Mutations in an antibody Fv modelled against bacterial methionine–tRNA ligase

An arginine, on a loop just beyond a hydrophobic strand, marks this site on bacterial methionine–tRNA ligase. The starting antibody Fv meets both its charged side chain and its backbone. All structures and effects described here come from comparing computed models, and none is measured.

Target: MAADETQVDISEFARLDLRTGTVLEAAAVEGSDKLVVMKIDIGGEVRQIVASIRASYAPESLAGKKTVVLANLKKALIRGVESHGMILAAGSPEGIVLLRPESDIDSGVRIR

Starting design: VH: QVQLVQSGAEVKKPGASVKVSCKASGYDSTVYTAVWVRQAPGQGLEWMGDLYYDSGRTFYSENFKGRVTMTRDTSTSTVYMELSSLRSEDTAVYYCARQEYMDPDFEHWGQGTLVTVSS VL: DIQMTQSPSSLSASVGDRVTITCQASQDIIYELSWYQQKPGKAPKLLIYYAKQLEDGVPSRFSGSGSGQDYTLTISSLQPEDFATYYCLQSYRRPYTFGQGTKLEIK

Here is the predicted structure of the unmutated complex.
Amino acid sequence: MAADETQVDISEFARLDLRTGTVLEAAAVEGSDKLVVMKIDIGGEVRQIVASIRASYAPESLAGKKTVVLANLKKALIRGVESHGMILAAGSPEGIVLLRPESDIDSGVRIR
Amino acid sequence: QVQLVQSGAEVKKPGASVKVSCKASGYDSTVYTAVWVRQAPGQGLEWMGDLYYDSGRTFYSENFKGRVTMTRDTSTSTVYMELSSLRSEDTAVYYCARQEYMDPDFEHWGQGTLVTVSS
Amino acid sequence: DIQMTQSPSSLSASVGDRVTITCQASQDIIYELSWYQQKPGKAPKLLIYYAKQLEDGVPSRFSGSGSGQDYTLTISSLQPEDFATYYCLQSYRRPYTFGQGTKLEIK
């Protein structure tokens, strides 16, 4: 019998390594109107992360932005570009909105 | 631009099975949701189910549960939809589509595969 | 399951007309509504996602609106190439469901 897929235990959530991050640089992914590739500082480590945010964020506007990063996502290939981690964003009728810390905070801080 | 290329048209008898393939041309991704949608002649679009490519986890419409199997072959970067126990009302064009990464919309579509079921 | 009621089922309009097509969901779908255009013998093509966001390469005469249960696709000045069938899709919860379609004929 399958468990209720709409509910998770707190221990399942705790498996996610969510951290604050800072975008160091970003570029468009060749051949895509939606994808950006970024280098993101997650606290003494820099990750390359691909995200579908170009419709709302020009690549040149992203450096310096604080983000929320899922750091323990398996490496993936997205349109031929390696991605290791995921930034969190929400889609809306007004555009894609990145999740960010409400206040200034160092990169790499664990999010609970 | 990504193009999804599907296998060719099929003619089947009632009770047979059909397996339709879908593969991207050019650079591809290892994370996306593969979606299967069908359209009977003169009718609308019907979601059949989807598959997370990275894990192989599937979700099926109740209308096809028990007759549809969706799989992928990571060595060839190909996704498949198999429909068994075919009936004449399964005559339709079968489309693969793709939700890129975590996006909710069906951004890319294959050209469609006509499956004709007749005696 | 979420039912999508699309209207009208068909309509005829002249080039230059403003056309609206509506979809009503049986429950709130929180903007996870997309619009597709399908021409005879072709696969559907994404026009609008997240209710209002225009897909790249889609002409600006297409626009989306709505919230909650009620969504609208508008073509502000109909062109001959807009002859097609239009579908809405909710992707808020599985099973994902399309509206039944609206066939647009140009006179």

Antibody residues are labelled HC (heavy chain) or LC (light chain) and numbered sequentially along each chain; unlabelled residues are the target's. Each candidate is compared with the working design, the best so far.

Candidate 1 carries HC Asp28Glu in CDR-H1, where the aspartate's backbone hydrogen-bonds to the backbone of Arg79 and Gly80. Predicted binding is unchanged, and the mutation is not kept. Glutamate retains these bonds, which do not involve the side chain, although some contacts to Arg79, Ser52 and Lys34 disappear elsewhere.

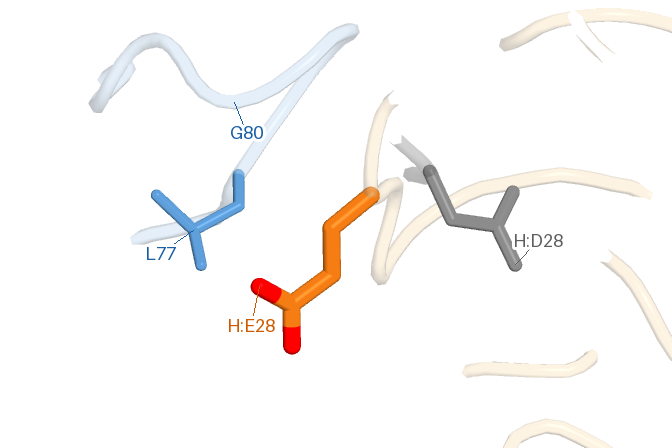
HC Asp28Glu near Leu77 and Gly80, with the old side chain gray, the new one orange and target residues blue. These views use one predicted model apiece and draw its polar contacts as dashes; a bond that most other predictions lack is treated as absent in the text.

Candidate 2 combines HC Tyr27Phe in CDR-H1 with LC Gln53Met in CDR-L2. The tyrosine packs against Arg79, while the glutamine hydrogen-bonds to the Ser92 backbone and rests on Gly95. The pair is predicted to improve binding and enters the working design. Phenylalanine only grazes Arg79 and Gly80, methionine keeps the Gly95 contact without the hydrogen bond, and HC Asp28 now packs against Gly80. Nonpolar packing may suit the surface at Gly95, but neither mutation can be credited alone.

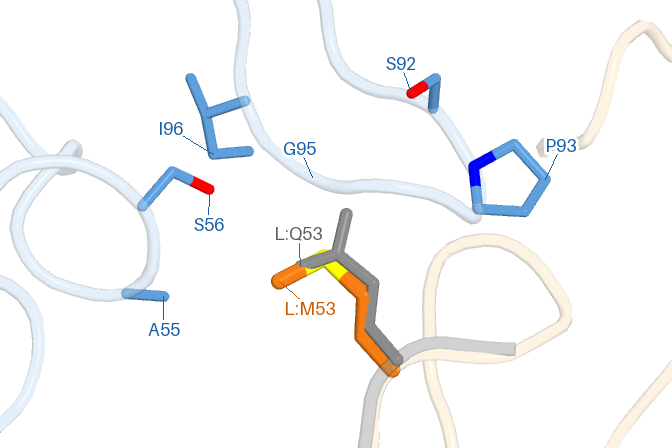
LC Gln53Met beside Ser92, Pro93, Gly95 and Ile96.

Candidate 3 pairs HC Val31Leu, at a CDR-H1 residue lying against Ala76 and Ile78, with LC Tyr96Ile, at a CDR-L3 residue that scarcely reaches Ala2. Predicted binding is reduced. Leucine keeps the valine's partners and isoleucine packs against Ala2, but HC Thr30 loses its packing on Leu77 and HC Glu100 its salt bridge to Arg79. The longer leucine may displace CDR-H1, though its effect is not isolated.

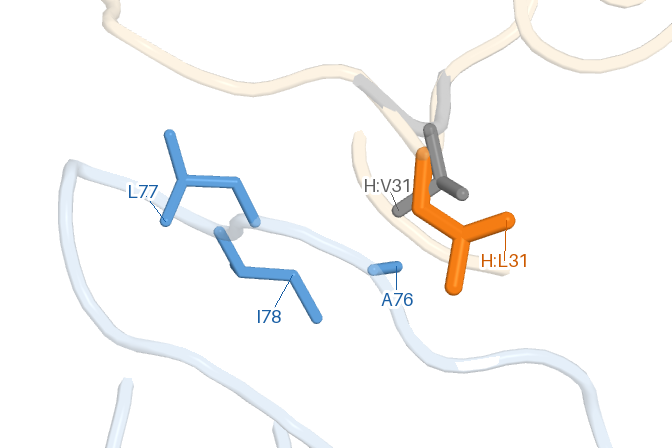
HC Val31Leu beside Ala76, Leu77 and Ile78.

Candidate 4 introduces HC Ser29Trp and LC Lys52Trp. The CDR-H1 serine hydrogen-bonds to the Arg79 backbone, and the CDR-L2 lysine lies against Pro93. This design is predicted to bind far worse, and no reliable complex emerges. Tryptophan cannot reproduce the serine's short hydroxyl bond, and its bulk could obstruct either position.

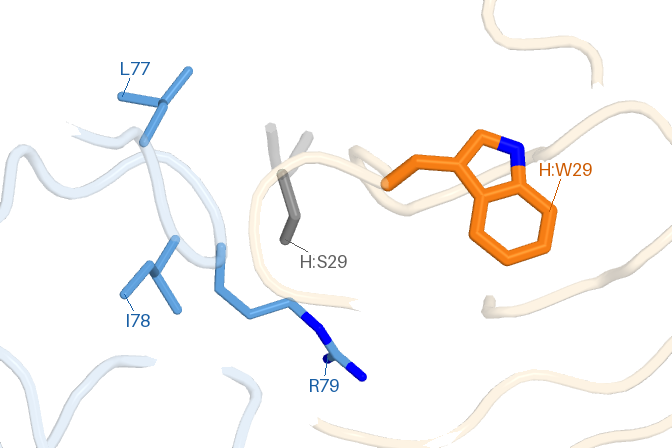
HC Ser29Trp, laid onto the earlier design's pose, near Leu77, Ile78 and Arg79.

Candidate 5 makes HC Thr33Val at a CDR-H1 position with no consistent target contact. The mutation is predicted to be tolerated but is not retained. Valine is similar in shape and also makes no lasting contact, so the hydroxyl appears unnecessary.

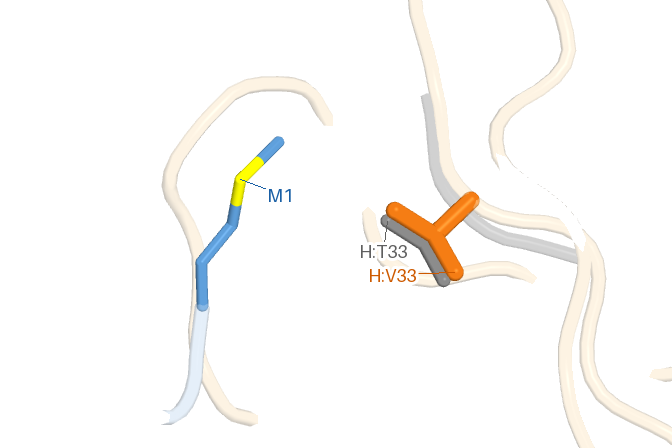
HC Thr33Val with the target's Met1.

Candidate 6 joins HC Tyr101Gly in CDR-H3 to LC Glu55Asp in CDR-L2. The tyrosine packs against Ile78, and the glutamate forms a salt bridge with Lys34. Predicted binding is greatly reduced, leaving the placement of the Fv uncertain. Glycine removes a hydrophobic cover and may loosen the loop, while aspartate may fall short of the lysine; either could be responsible.

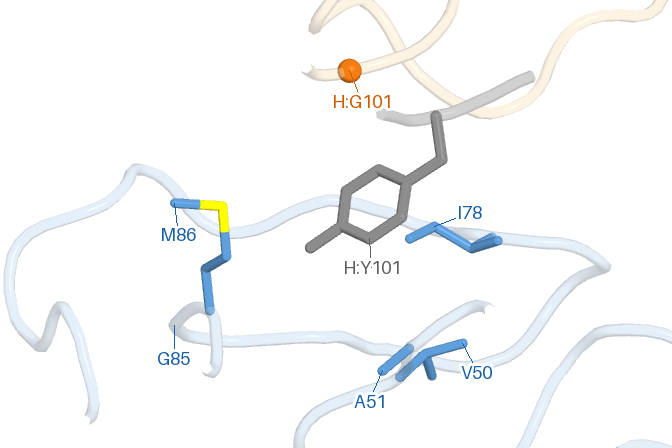
HC Tyr101Gly near Val50, Ala51, Ile78 and Met86.

Candidate 7 carries LC Tyr50Thr, replacing a CDR-L2 ring that lies against Gly91 and Ile96. The mutation is predicted to be damaging. Threonine touches Ser92 instead, and LC Arg93 loses its contacts with Glu5. Glycine leaves the strand's backbone open to a broad ring, which a small branched side chain probably cannot match.

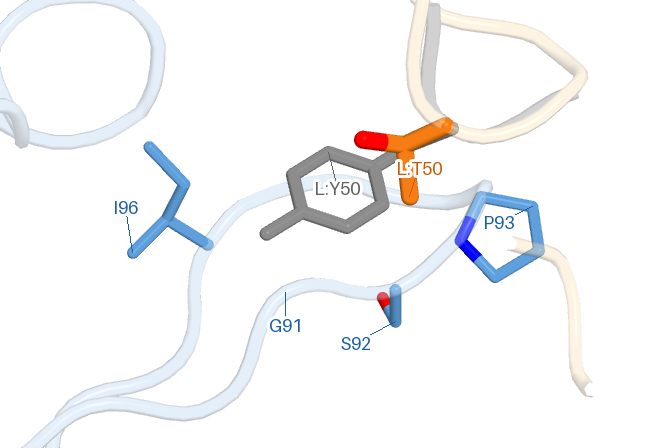
LC Tyr50Thr beside Gly91, Ser92, Pro93 and Ile96.

Candidate 8 alters CDR-H3 with HC Pro104Ala and HC Asp105Phe. The proline has no regular partner on the target, and the aspartate only brushes Lys34. Together they are predicted to impair binding. Phenylalanine packs against Lys34 and alanine makes no steady contact, while the HC Asp103 hydrogen bond to Ser52 and the HC Glu100 salt bridge are lost. Losing the proline's rigidity, or a negative charge near the lysine, may outweigh the added packing.

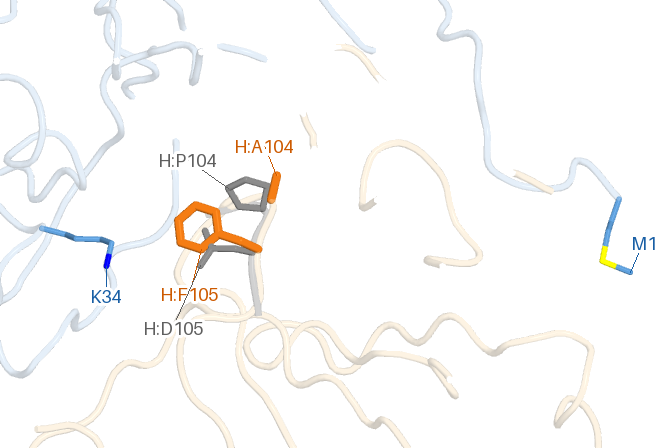
HC Pro104Ala and HC Asp105Phe with Met1 and Lys34.

Candidate 9 combines the reversion HC Phe27Tyr with HC Arg57Glu. The phenylalanine lightly touches Arg79 and Gly80, and the CDR-H2 arginine has no consistent target contact. This candidate is predicted to bind worse. Tyrosine again packs against Arg79, but HC Asp28 loses its Gly80 packing and HC Glu100 its salt bridge; the new glutamate finds no partner. Phenylalanine may let CDR-H1 sit better, although the charge reversal could also account for the loss.

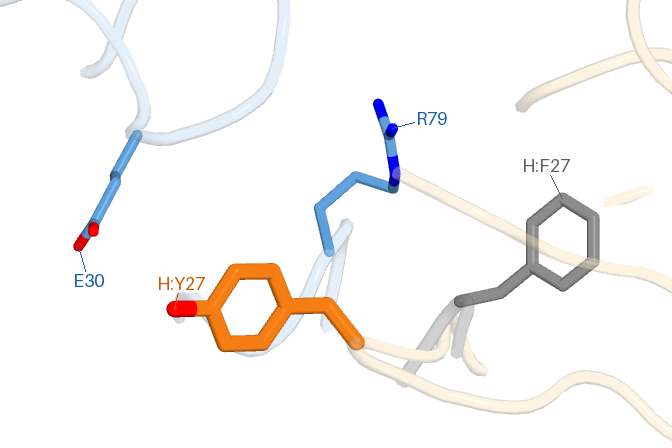
HC Phe27Tyr with Glu30 and Arg79.

Candidate 10 makes HC Thr30Trp in CDR-H1. The threonine packs against Leu77 and hydrogen-bonds to its backbone through both main chain and side chain. The mutation is predicted to be severely damaging, and the model finds no dependable binding arrangement. Tryptophan lacks the hydroxyl and is probably too large for such close backbone pairing.

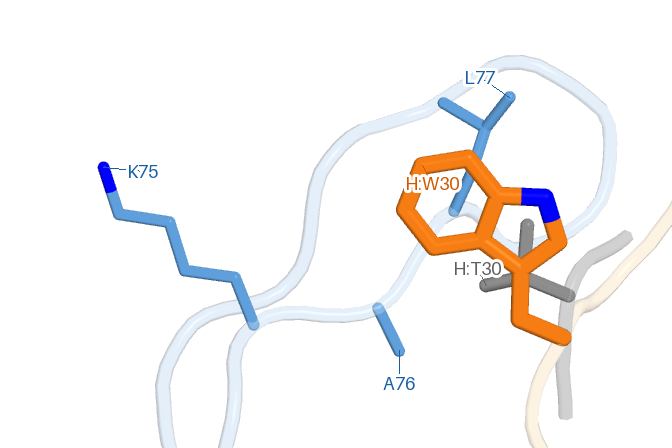
HC Thr30Trp beside Lys75, Ala76 and Leu77.

Candidate 11 applies HC Asp28Glu to the current working design, where the aspartate packs against Gly80 in addition to its backbone bonds. Predicted binding is sharply reduced, with no well-defined complex. The same mutation is neutral in the starting design, so context appears to matter. The added Gly80 packing may leave less room for a longer side chain, but this is a tentative explanation for so large a difference.

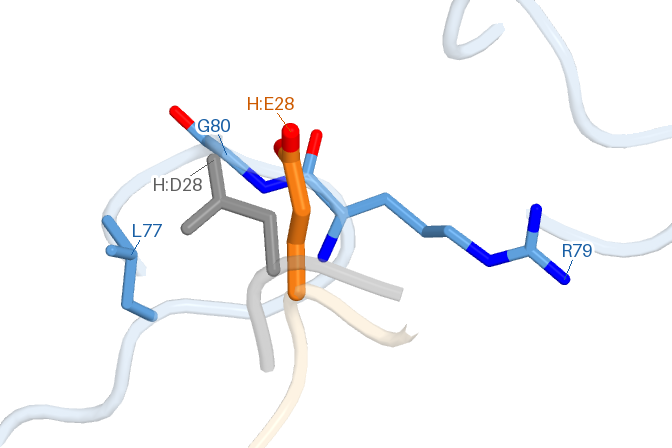
HC Asp28Glu near Leu77, Arg79 and Gly80.

Candidate 12 carries LC Tyr96Thr, removing the CDR-L3 ring that grazes Ala2. Predicted binding is essentially unchanged, and the working design stands. Threonine makes no steady contact, LC Arg94 packs against Ala2, and the HC Glu100 salt bridge disappears. The ring seems dispensable, which points tentatively to HC Val31Leu as the cost in candidate 3.

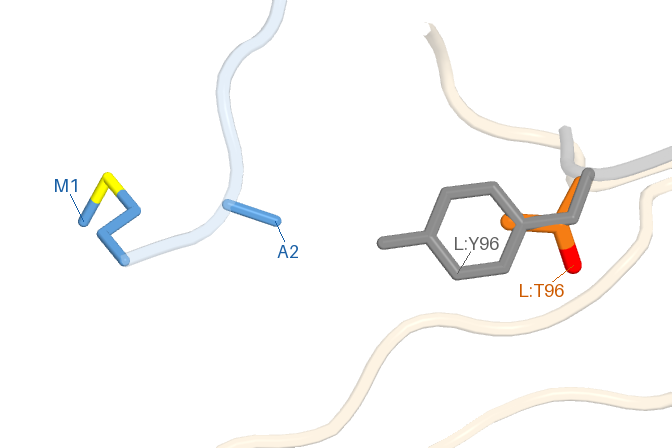
LC Tyr96Thr with Met1 and Ala2.

Candidate 13 makes HC Met102Gln in CDR-H3, where the methionine is in marginal contact with Met86. The mutation is predicted to be highly advantageous and joins the working design. Glutamine hydrogen-bonds to the backbone of Ser52 and Ile87, and neighbouring HC Asp103 gains a salt bridge with Lys34. The amide can both donate and accept hydrogen bonds, so it probably satisfies backbone groups that methionine leaves unpaired. The gain comes despite loss of the HC Glu100 salt bridge.

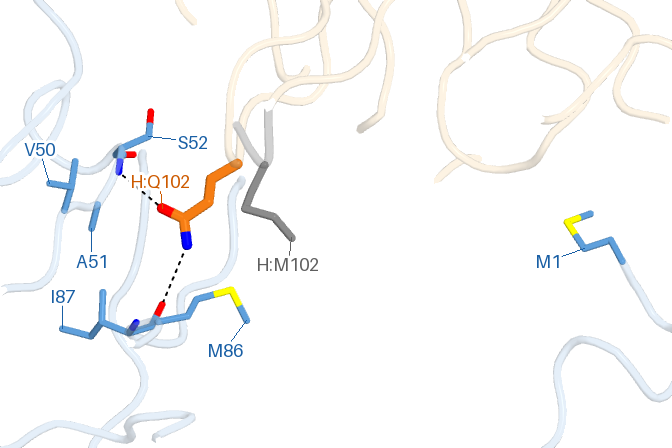
HC Met102Gln among Val50, Ala51, Ser52, Met86 and Ile87.

Candidate 14 pairs HC Thr30Val with LC Tyr50His. The threonine bonds to and packs against Leu77, and the tyrosine now covers Gly91 and Ser92. The pair is predicted to impair binding severely, and no trustworthy complex results. Valine keeps the threonine's shape without its hydroxyl, and histidine offers a smaller, more polar ring. Both possible costs fit the earlier single mutations at these positions, but they cannot be separated here.

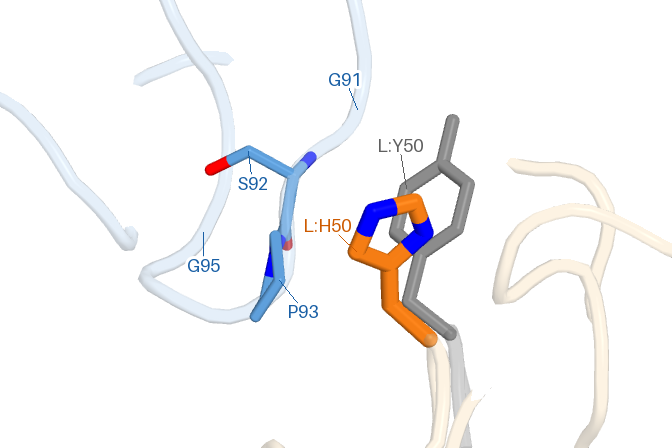
LC Tyr50His beside Gly91, Ser92, Pro93 and Gly95.

Candidate 15 combines HC Gln102Glu, at the amide bonded to the Ser52 and Ile87 backbone, with LC Met53Arg, at the residue resting on Gly95. It is predicted to bind much worse, and its position on the target is unresolved. Charged glutamate cannot donate a side-chain hydrogen bond, and arginine puts a charge where methionine packs. Either may be unfavorable.

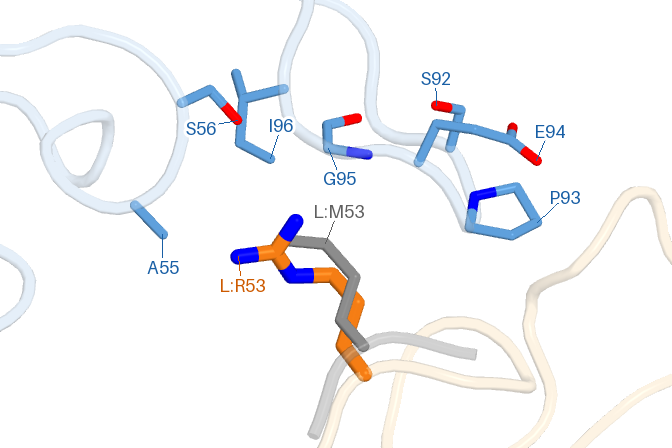
LC Met53Arg near Ser92, Pro93, Glu94, Gly95 and Ile96.

The best design is candidate 13, which carries HC Tyr27Phe, HC Met102Gln and LC Gln53Met. It is predicted to bind far better than the starting design, with a confidently modelled interface.

Final design: VH: QVQLVQSGAEVKKPGASVKVSCKASGFDSTVYTAVWVRQAPGQGLEWMGDLYYDSGRTFYSENFKGRVTMTRDTSTSTVYMELSSLRSEDTAVYYCARQEYQDPDFEHWGQGTLVTVSS VL: DIQMTQSPSSLSASVGDRVTITCQASQDIIYELSWYQQKPGKAPKLLIYYAKMLEDGVPSRFSGSGSGQDYTLTISSLQPEDFATYYCLQSYRRPYTFGQGTKLEIK

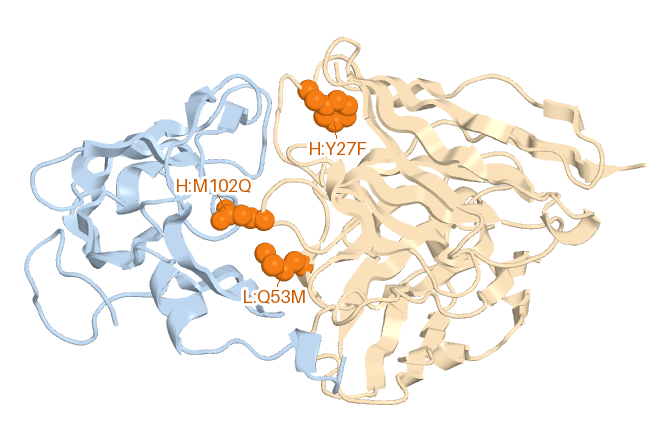
The final complex, with the target pale blue, the binder pale orange and side chains that differ from the start as orange spheres.

The predictions favor a binder that pairs with this target's exposed backbone. Along Leu77 to Gly80, that means compact residues: aspartate at HC 28, hydroxyl side chains at HC 29 and HC 30, and valine at HC 31. At the backbone of Ser52 and Ile87 they favor a neutral amide, with HC Gln102 giving the clearest single gain. Tyrosines at HC 101 and LC 50 cover Ile78 and the Gly91 region, and HC Phe27 and LC Met53 are supported as a pair. In the best model, HC Asp103, HC Glu107 and LC Glu55 surround Lys34 with negative charge, whereas a salt bridge to Arg79 appears dispensable.

The predictions argue against added bulk at HC 28 and HC 30 and against a small residue at LC 50. Less certainly, because the evidence comes from paired mutations, they also disfavor enlarging HC 29 or HC 31, removing the HC 101 ring, shortening LC Glu55, or placing charge at HC 102 or LC 53.